# A nanobody against a nematode polypeptide N-acetylgalactosaminyltransferase

The target was this sequence from a Chromadorea polypeptide N-acetylgalactosaminyltransferase, possibly a single domain of the enzyme: MKEVAFDQDKFYPAVEPPDEANGELKNMAAKKCVDTQFKGGSERFELRKCISEDASGGGEQNLRLSFWQDIRPKTRTMCFDVSTSTVRAPVVLFGCHGMKGNQEFRYRMSTKQLFHPVSNQCMDCDPERGEIFMNPCDHSKLSQKWEWQNLNEDVIRERHHKEVDL

The starting nanobody was: QVQLVESGGGLVQPGGSLRLSCVDSRSISRYPEVNWYRQAPGKERELVAALDNGGYTGYADSVKGRFTISRDNAKNTVYLQMRDLKPEDTAVYYCNLVGYSPREDSPWGQGTQVTVSS

Structure prediction before any mutation:
Amino acid sequence: MKEVAFDQDKFYPAVEPPDEANGELKNMAAKKCVDTQFKGGSERFELRKCISEDASGGGEQNLRLSFWQDIRPKTRTMCFDVSTSTVRAPVVLFGCHGMKGNQEFRYRMSTKQLFHPVSNQCMDCDPERGEIFMNPCDHSKLSQKWEWQNLNEDVIRERHHKEVDL
Amino acid sequence: QVQLVESGGGLVQPGGSLRLSCVDSRSISRYPEVNWYRQAPGKERELVAALDNGGYTGYADSVKGRFTISRDNAKNTVYLQMRDLKPEDTAVYYCNLVGYSPREDSPWGQGTQVTVSS
Repeated sequence: MKEVAFDQDKFYPAVEPPDEANGELKNMAAKKCVDTQFKGGSERFELRKCISEDASGGGEQNLRLSFWQDIRPKTRTMCFDVSTSTVRAPVVLFGCHGMKGNQEFRYRMSTKQLFHPVSNQCMDCDPERGEIFMNPCDHSKLSQKWEWQNLNEDVIRERHHKEVDL
Repeated sequence: QVQLVESGGGLVQPGGSLRLSCVDSRSISRYPEVNWYRQAPGKERELVAALDNGGYTGYADSVKGRFTISRDNAKNTVYLQMRDLKPEDTAVYYCNLVGYSPREDSPWGQGTQVTVSS
């Protein structure tokens, strides 16, 4: 019978390491949220009015800054990806690979910037057009300041304890 | 090289249905996302439907409730079921596969024409 089919791994799946942040990602200049709704892979996505009431479930604004250092919509297997280091480089979606590189982002709590190490740039926006892109980091620019709905500060400090720019 | 072949288009009356197919010579199960786009004369190509490998589906507002994207990995085929077709759905329809990086080949095929008219 019975317990031969018992598989402890299937009943007690490994706990995934916690996200560094999740929920809405709001730009402080635009006062709007990142929304990946209805953008296919390789397409740019934009800022839209925040869905602050998501009792019906967060759509495309419920994001995760994951253990793999990527940003992904909670409901998708696609990740934010920056493949060039040019000024105003686009931010698009590609399949999550978990190997950092073009998909690695660091949230700098002190400056509220989303830093992309490979391109040495920070996530920025055009507040009026809702356009999202990368630019040289400038902590004086409000358009480069982002707030997570849920920020796991202790997780960030533990994982990035030895980094100068925390 | 990825070779995408779309089929299933045709002439249909308003209110009618069509099912588009897209066959890839390589395994579609290796791609994290599959999409359908359309392009009407004089207009830019627009995303119509998206399906990722985690079960997400997305649709343009103009087609929500009428179109359904799906895939059959065993047949290496992506489908777009279109119901309650309208004249504004007239376009060439293209499928597209999205990989893990820009370096992966994702060429456009010739597309399949859908014409909705009385």

The site combined target strand residues, including Met78, Phe94 and Gly95, with loops bearing Phe38 to Glu43, Lys74 to Thr77, Cys96 and His97. The nanobody approached it with all three CDRs and part of its framework. Numbering runs sequentially along each chain, without an antibody scheme.

All structures and binding outcomes here were computed, and none was measured. Each mutant was made from the best design so far, called the working design, and compared with it.

## CDR3 beside the target's His97

The first mutant, Y100L with S101T, was predicted to bind far more weakly. The binder's Tyr100 had rested against the target's Gly95, Cys96 and His97, while Ser101 only grazed Phe94. The mutant had no reliable pose. Leucine may have been a poor substitute for the broad aromatic ring, although the threonine could also have contributed.

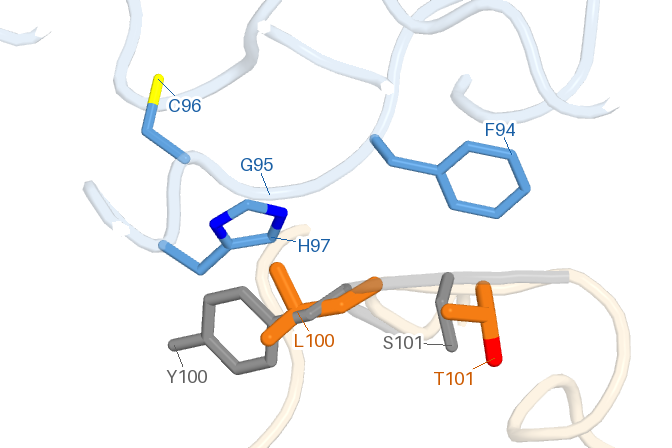
Y100L and S101T on the earlier pose near target Phe94 to His97, with old side chains gray, new ones orange and target residues blue. Dashes in these pictures mark polar contacts in a single prediction; the text counts only contacts that most of the models share.

## CDR1 and CDR2 around the target's Arg76

D52E with N53L outperformed the starting design in silico. The binder's Asp52 had hydrogen-bonded to the backbone of target Thr77. Glutamate, one carbon longer, kept that bond, formed a salt bridge with Arg76 and packed against Arg76 and Met78. Leu53 gave up the asparagine's hydrogen bond to Thr77 and made no lasting contact. Glutamate's reach was thus the likelier source of the gain, and both mutations entered the working design.

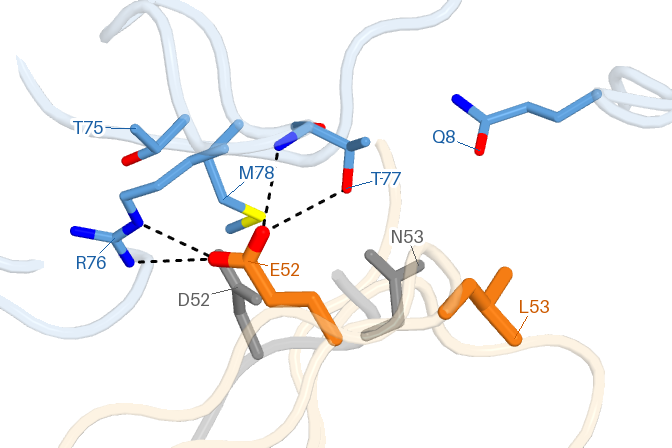
D52E and N53L beside target Thr75, Arg76, Thr77 and Met78.

Combining E33F with S101E gave a large predicted loss. The binder's Glu33 had formed its own salt bridge with target Arg76 and lain against Met78. Phenylalanine could not supply that charge, and the second mutation put an acid near the target's nonpolar Phe94. Either might explain why no convincing complex emerged.

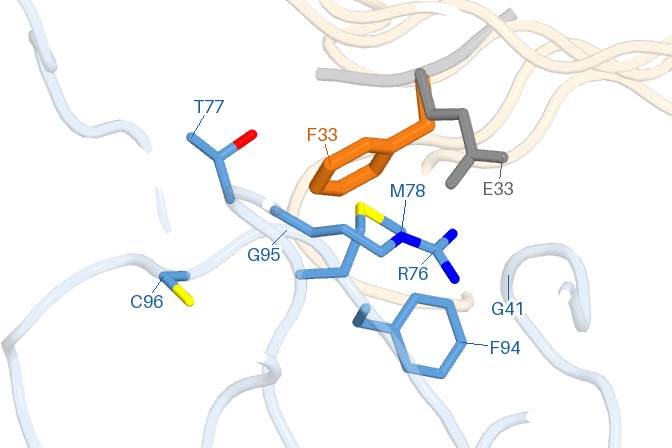
E33F on the earlier pose, with target Gly41, Arg76, Met78 and Phe94.

The Y56D and Y59R mutant scored far below the working design. The binder's Tyr56 had packed against target Arg76 and hydrogen-bonded to Glu60, whereas Tyr59 just brushed Phe38. The new pose was too uncertain to interpret. Aspartate removed a ring that could lie along an arginine, and it may also have been repelled by Glu60.

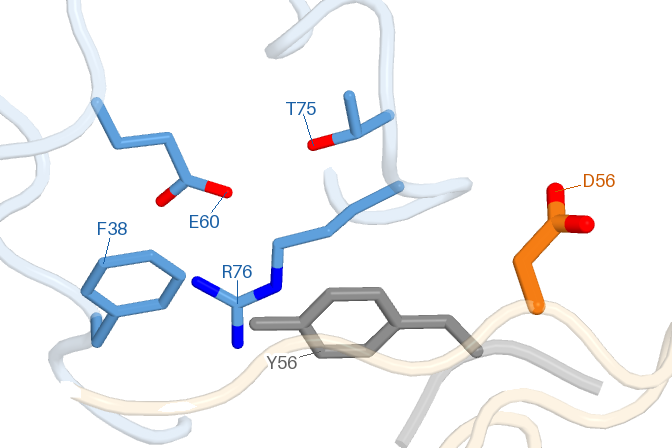
Y56D near target Phe38, Glu60, Thr75 and Arg76.

## CDR3 around the target's Phe94

R103A with D105S was predicted to be helpful, and both mutations were carried forward. Neither original binder residue had a stable contact with the target. Ala103 had none either, and Ser105 only skimmed target Phe94. The contacts did not explain the gain, though removing these charges might have altered the loop's preferred shape.

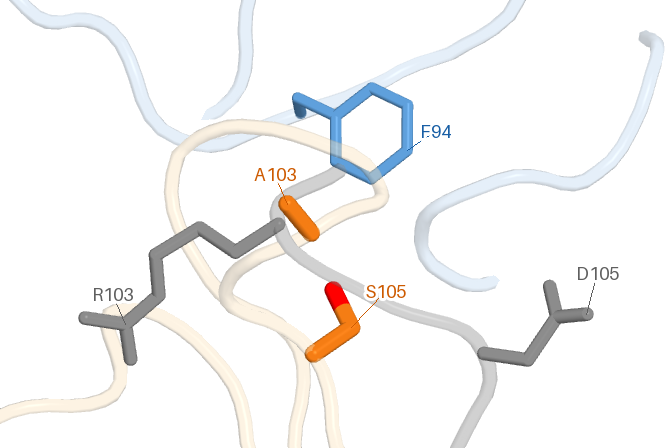
R103A and D105S near target Phe94, with the old binder overlaid on the new pose.

V98S with P102R underperformed in silico. The binder's Val98 had packed against target Gly41 and Phe94, and serine traded that packing for a hydrogen bond to the Gly41 backbone. Arg102 still lay against Phe94, as proline had. Elsewhere, binder Ala50 gained packing with Phe38, but Glu33 lost its hydrogen bond to Gly41 and Glu52 lost contact with Met78. The new polar bond apparently did not repay these losses.

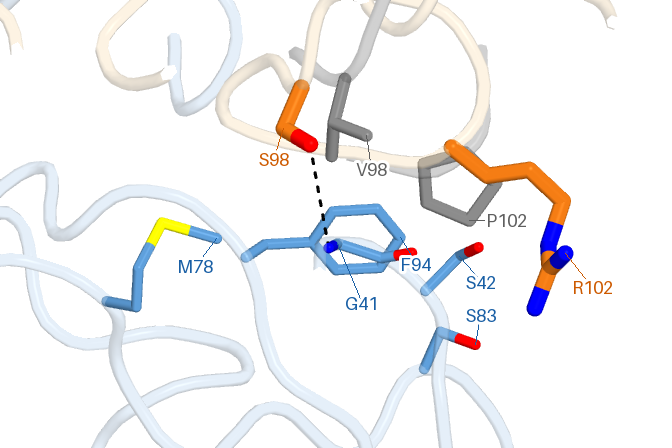
V98S and P102R among target Gly41, Ser42, Met78, Ser83 and Phe94.

## The target's Arg76 loop and Phe94 strand

Introducing E52F and L53M was predicted to be very harmful. The binder's Glu52 had engaged target Arg76, Thr77 and Met78 through charge, hydrogen bonding and packing, while Leu53 had only fleeting contact with Thr77. The mutant could not be placed with confidence. Loss of the carboxylate seemed the more probable cause, since phenylalanine could offer only the packing.

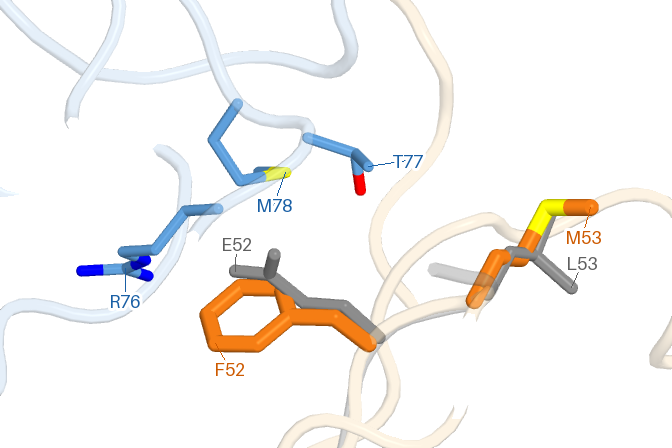
E52F and L53M on the earlier pose beside target Arg76, Thr77 and Met78.

V98N with Y100Q brought a large predicted loss. Polar amides replaced both the valine lying against target Gly41 and Phe94 and the tyrosine covering Gly95 to His97, and no dependable pose remained. Amides are costly to bury without hydrogen-bond partners, so this surface may have favored the original, more hydrophobic side chains.

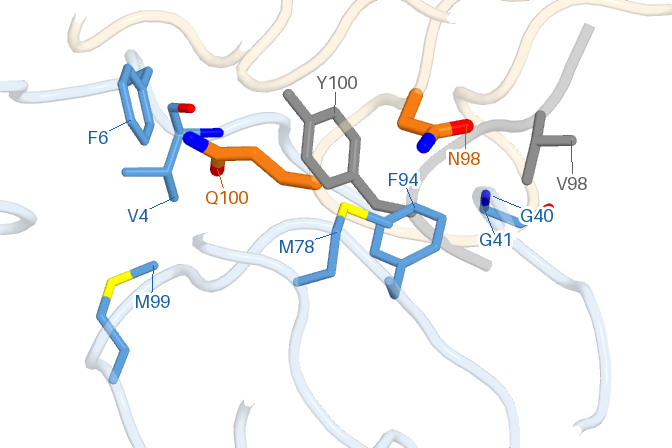
V98N and Y100Q with target Gly40, Gly41, Met78 and Phe94.

The mutant carrying E33Y and P102Q fell far short of the working design in silico, and its placement was uncertain. The binder's Glu33 had bonded to target Arg76 and the Gly41 backbone and packed against Met78, while Pro102 had rested on Phe94. Tyrosine, like phenylalanine earlier, could not preserve the salt bridge. Replacing proline may also have loosened CDR3.

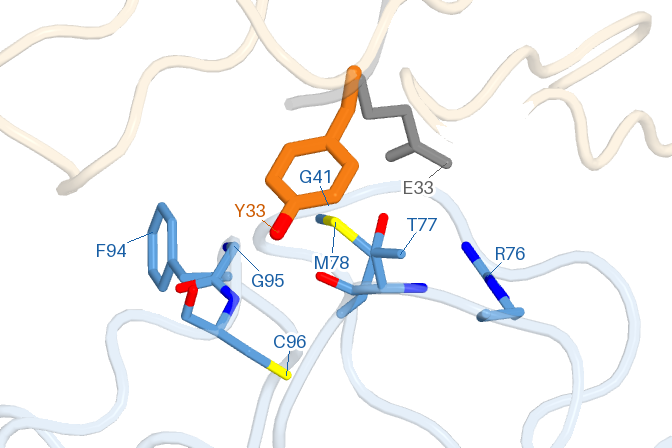
E33Y on the earlier pose near target Gly41, Arg76, Met78 and Phe94.

Y56F with Y59S was predicted to be harmless, scoring about level with the working design, and was not adopted. The binder's Phe56 kept the packing against target Arg76 and also reached Phe38, as did Ala50. Ser59 brushed Phe38 much as tyrosine had. Set beside the aspartate result, this suggested that the ring at position 56 mattered more than its hydroxyl.

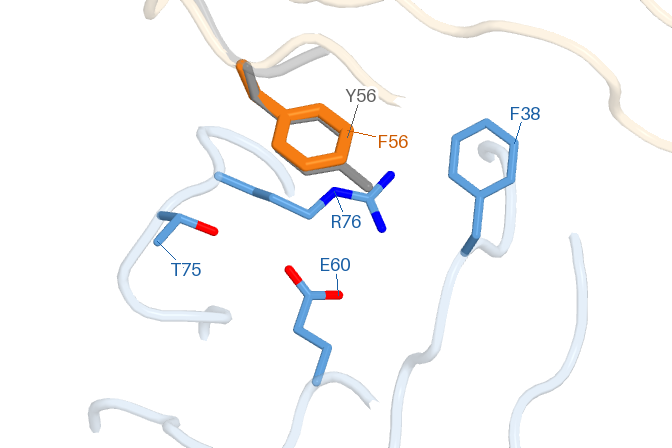
Y56F among target Phe38, Glu60, Thr75 and Arg76.

With S101L and P102A, the nanobody was predicted to bind much more weakly. The binder's Ser101 had been at the edge of target Phe94, with Pro102 packed against it. No trustworthy pose was found, although both replacements were nonpolar. The loop's shape may therefore have depended on the small serine, the rigid proline or both.

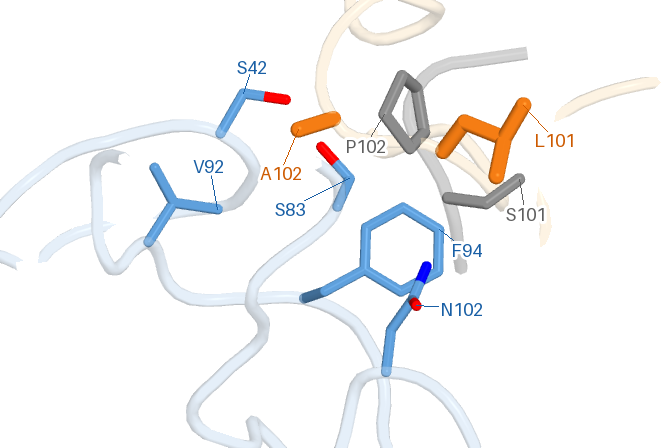
S101L and P102A near target Ser42, Ser83, Val92 and Phe94.

Y100V with S101K scored far below the working design and left the binding mode unresolved. Valine offered much less surface than the binder's tyrosine had laid over target Gly95 to His97, and a long, charged lysine replaced the serine skirting Phe94. As in the first mutant, the two effects could not be separated.

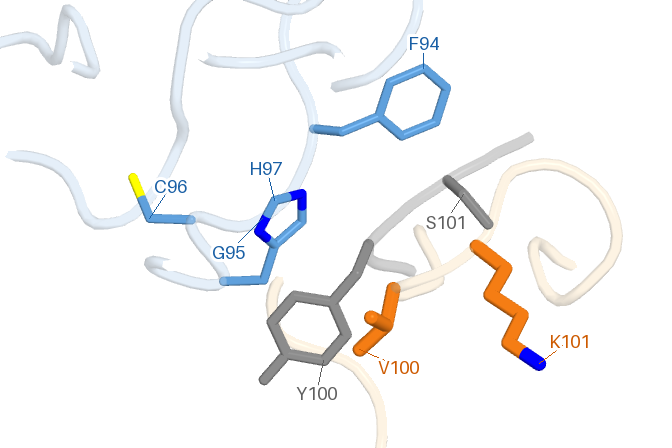
Y100V and S101K on the earlier pose beside target Phe94, Gly95, Cys96 and His97.

Pairing Y56S with Y100S was predicted to be highly harmful. It removed the binder's rings from both target Arg76 and the Gly95 to His97 stretch, and no credible pose resulted. Serine retained a hydroxyl but little packing surface. Because Ser101 was untouched, this strengthened the inference that at least one of these rings was important.

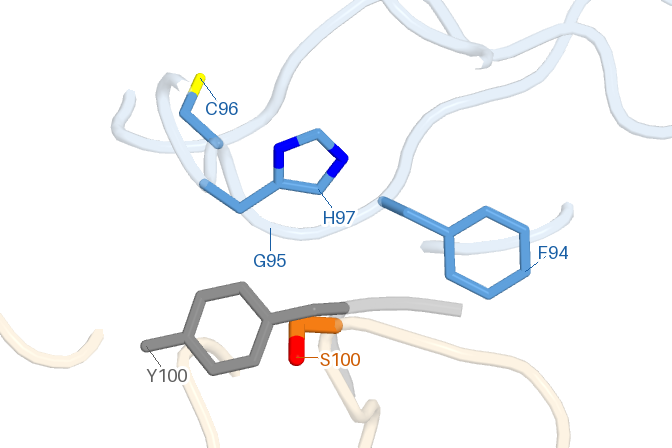
Y100S on the earlier pose, facing target Phe94 to His97.

E52P with L53Y underperformed by a wide margin in silico, with no well-defined complex. Proline could not reproduce the binder glutamate's salt bridge to target Arg76 or its side-chain hydrogen bonding at Thr77, and it may have distorted CDR2. Tyrosine also added bulk where Leu53 had hardly met Thr77.

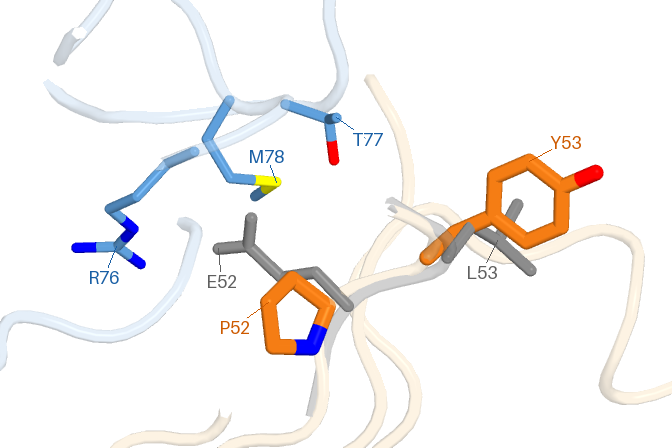
E52P and L53Y on the earlier pose near target Arg76, Thr77 and Met78.

## The target's Phe38 to Gly41 loop

The S29I and A50Y mutant was predicted to bind more tightly and became the working design. The binder's Ala50 had scarcely reached target Phe38, whereas tyrosine packed against both Phe38 and Arg76. Nearby, the backbone of binder Leu53 gained a hydrogen bond to Thr77, and Tyr56 gained packing there. Position 29 made no persistent contact before or after, so the gain probably came from the ring filling spare room, though it was not tested alone.

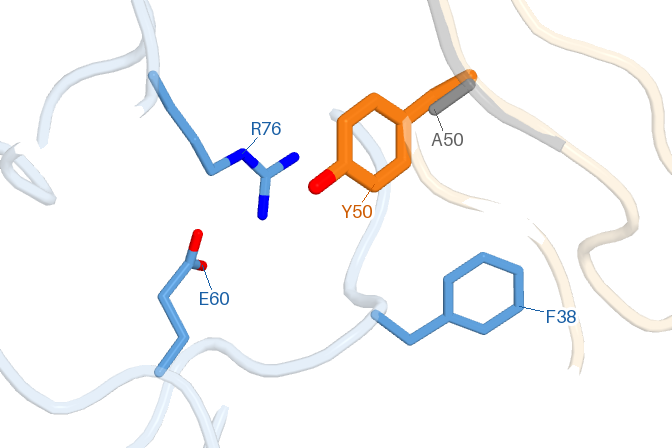
A50Y with target Phe38, Glu60 and Arg76.

E33M with G99R produced a large predicted loss, and the pose became unreliable. The binder's Glu33 had packed against target Gly40 and Met78 while bonding to Gly41 and Arg76. Methionine had a similar length but no charge. The binder's Gly99 had formed a backbone-to-backbone hydrogen bond with target Gly95, a close approach that arginine may have obstructed.

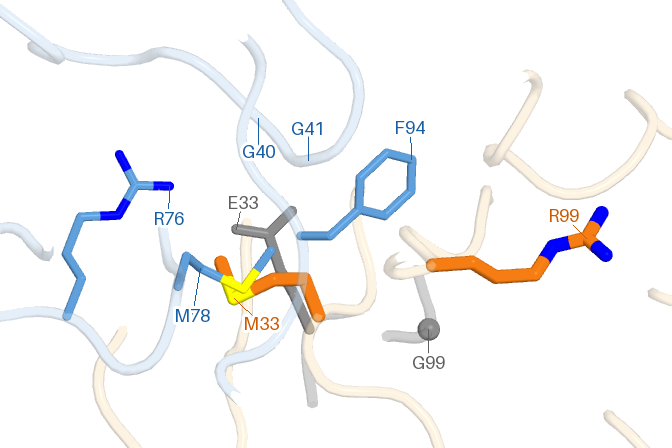
E33M and G99R on the earlier pose among target Gly40, Gly41, Arg76, Met78 and Phe94.

## What the target wants from a binder

The best design carried S29I, A50Y, D52E, N53L, R103A and D105S. It scored far above the start and had a confidently predicted interface.

Its sequence was: QVQLVESGGGLVQPGGSLRLSCVDSRSIIRYPEVNWYRQAPGKERELVAYLELGGYTGYADSVKGRFTISRDNAKNTVYLQMRDLKPEDTAVYYCNLVGYSPAESSPWGQGTQVTVSS

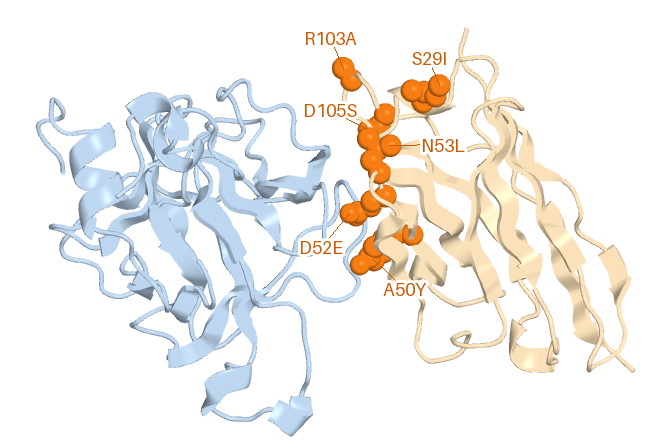
The final complex, with the target pale blue, the binder pale orange and side chains that differ from the start as orange spheres.

The predictions favored surrounding target Arg76 with acids and rings: glutamates at binder positions 33 and 52, tyrosine at 50, which also reached Phe38, and tyrosine or phenylalanine at 56. Along target Phe94 to His97, they favored keeping the binder's nonpolar Val98, compact Gly99, aromatic Tyr100, small Ser101 and rigid Pro102. Binder Pro32, Tyr37, Leu47 and Ala60 also contributed contacts but were never varied.

Mutants scored lower when they removed the charge at 33 or 52, the ring at 56 or 100, or altered the CDR3 stretch from 98 to 102. Since mutations always came in pairs, these preferences remained inferences. Overall, the predictions favored preserving that core while extending side chains toward target Arg76 and Phe38.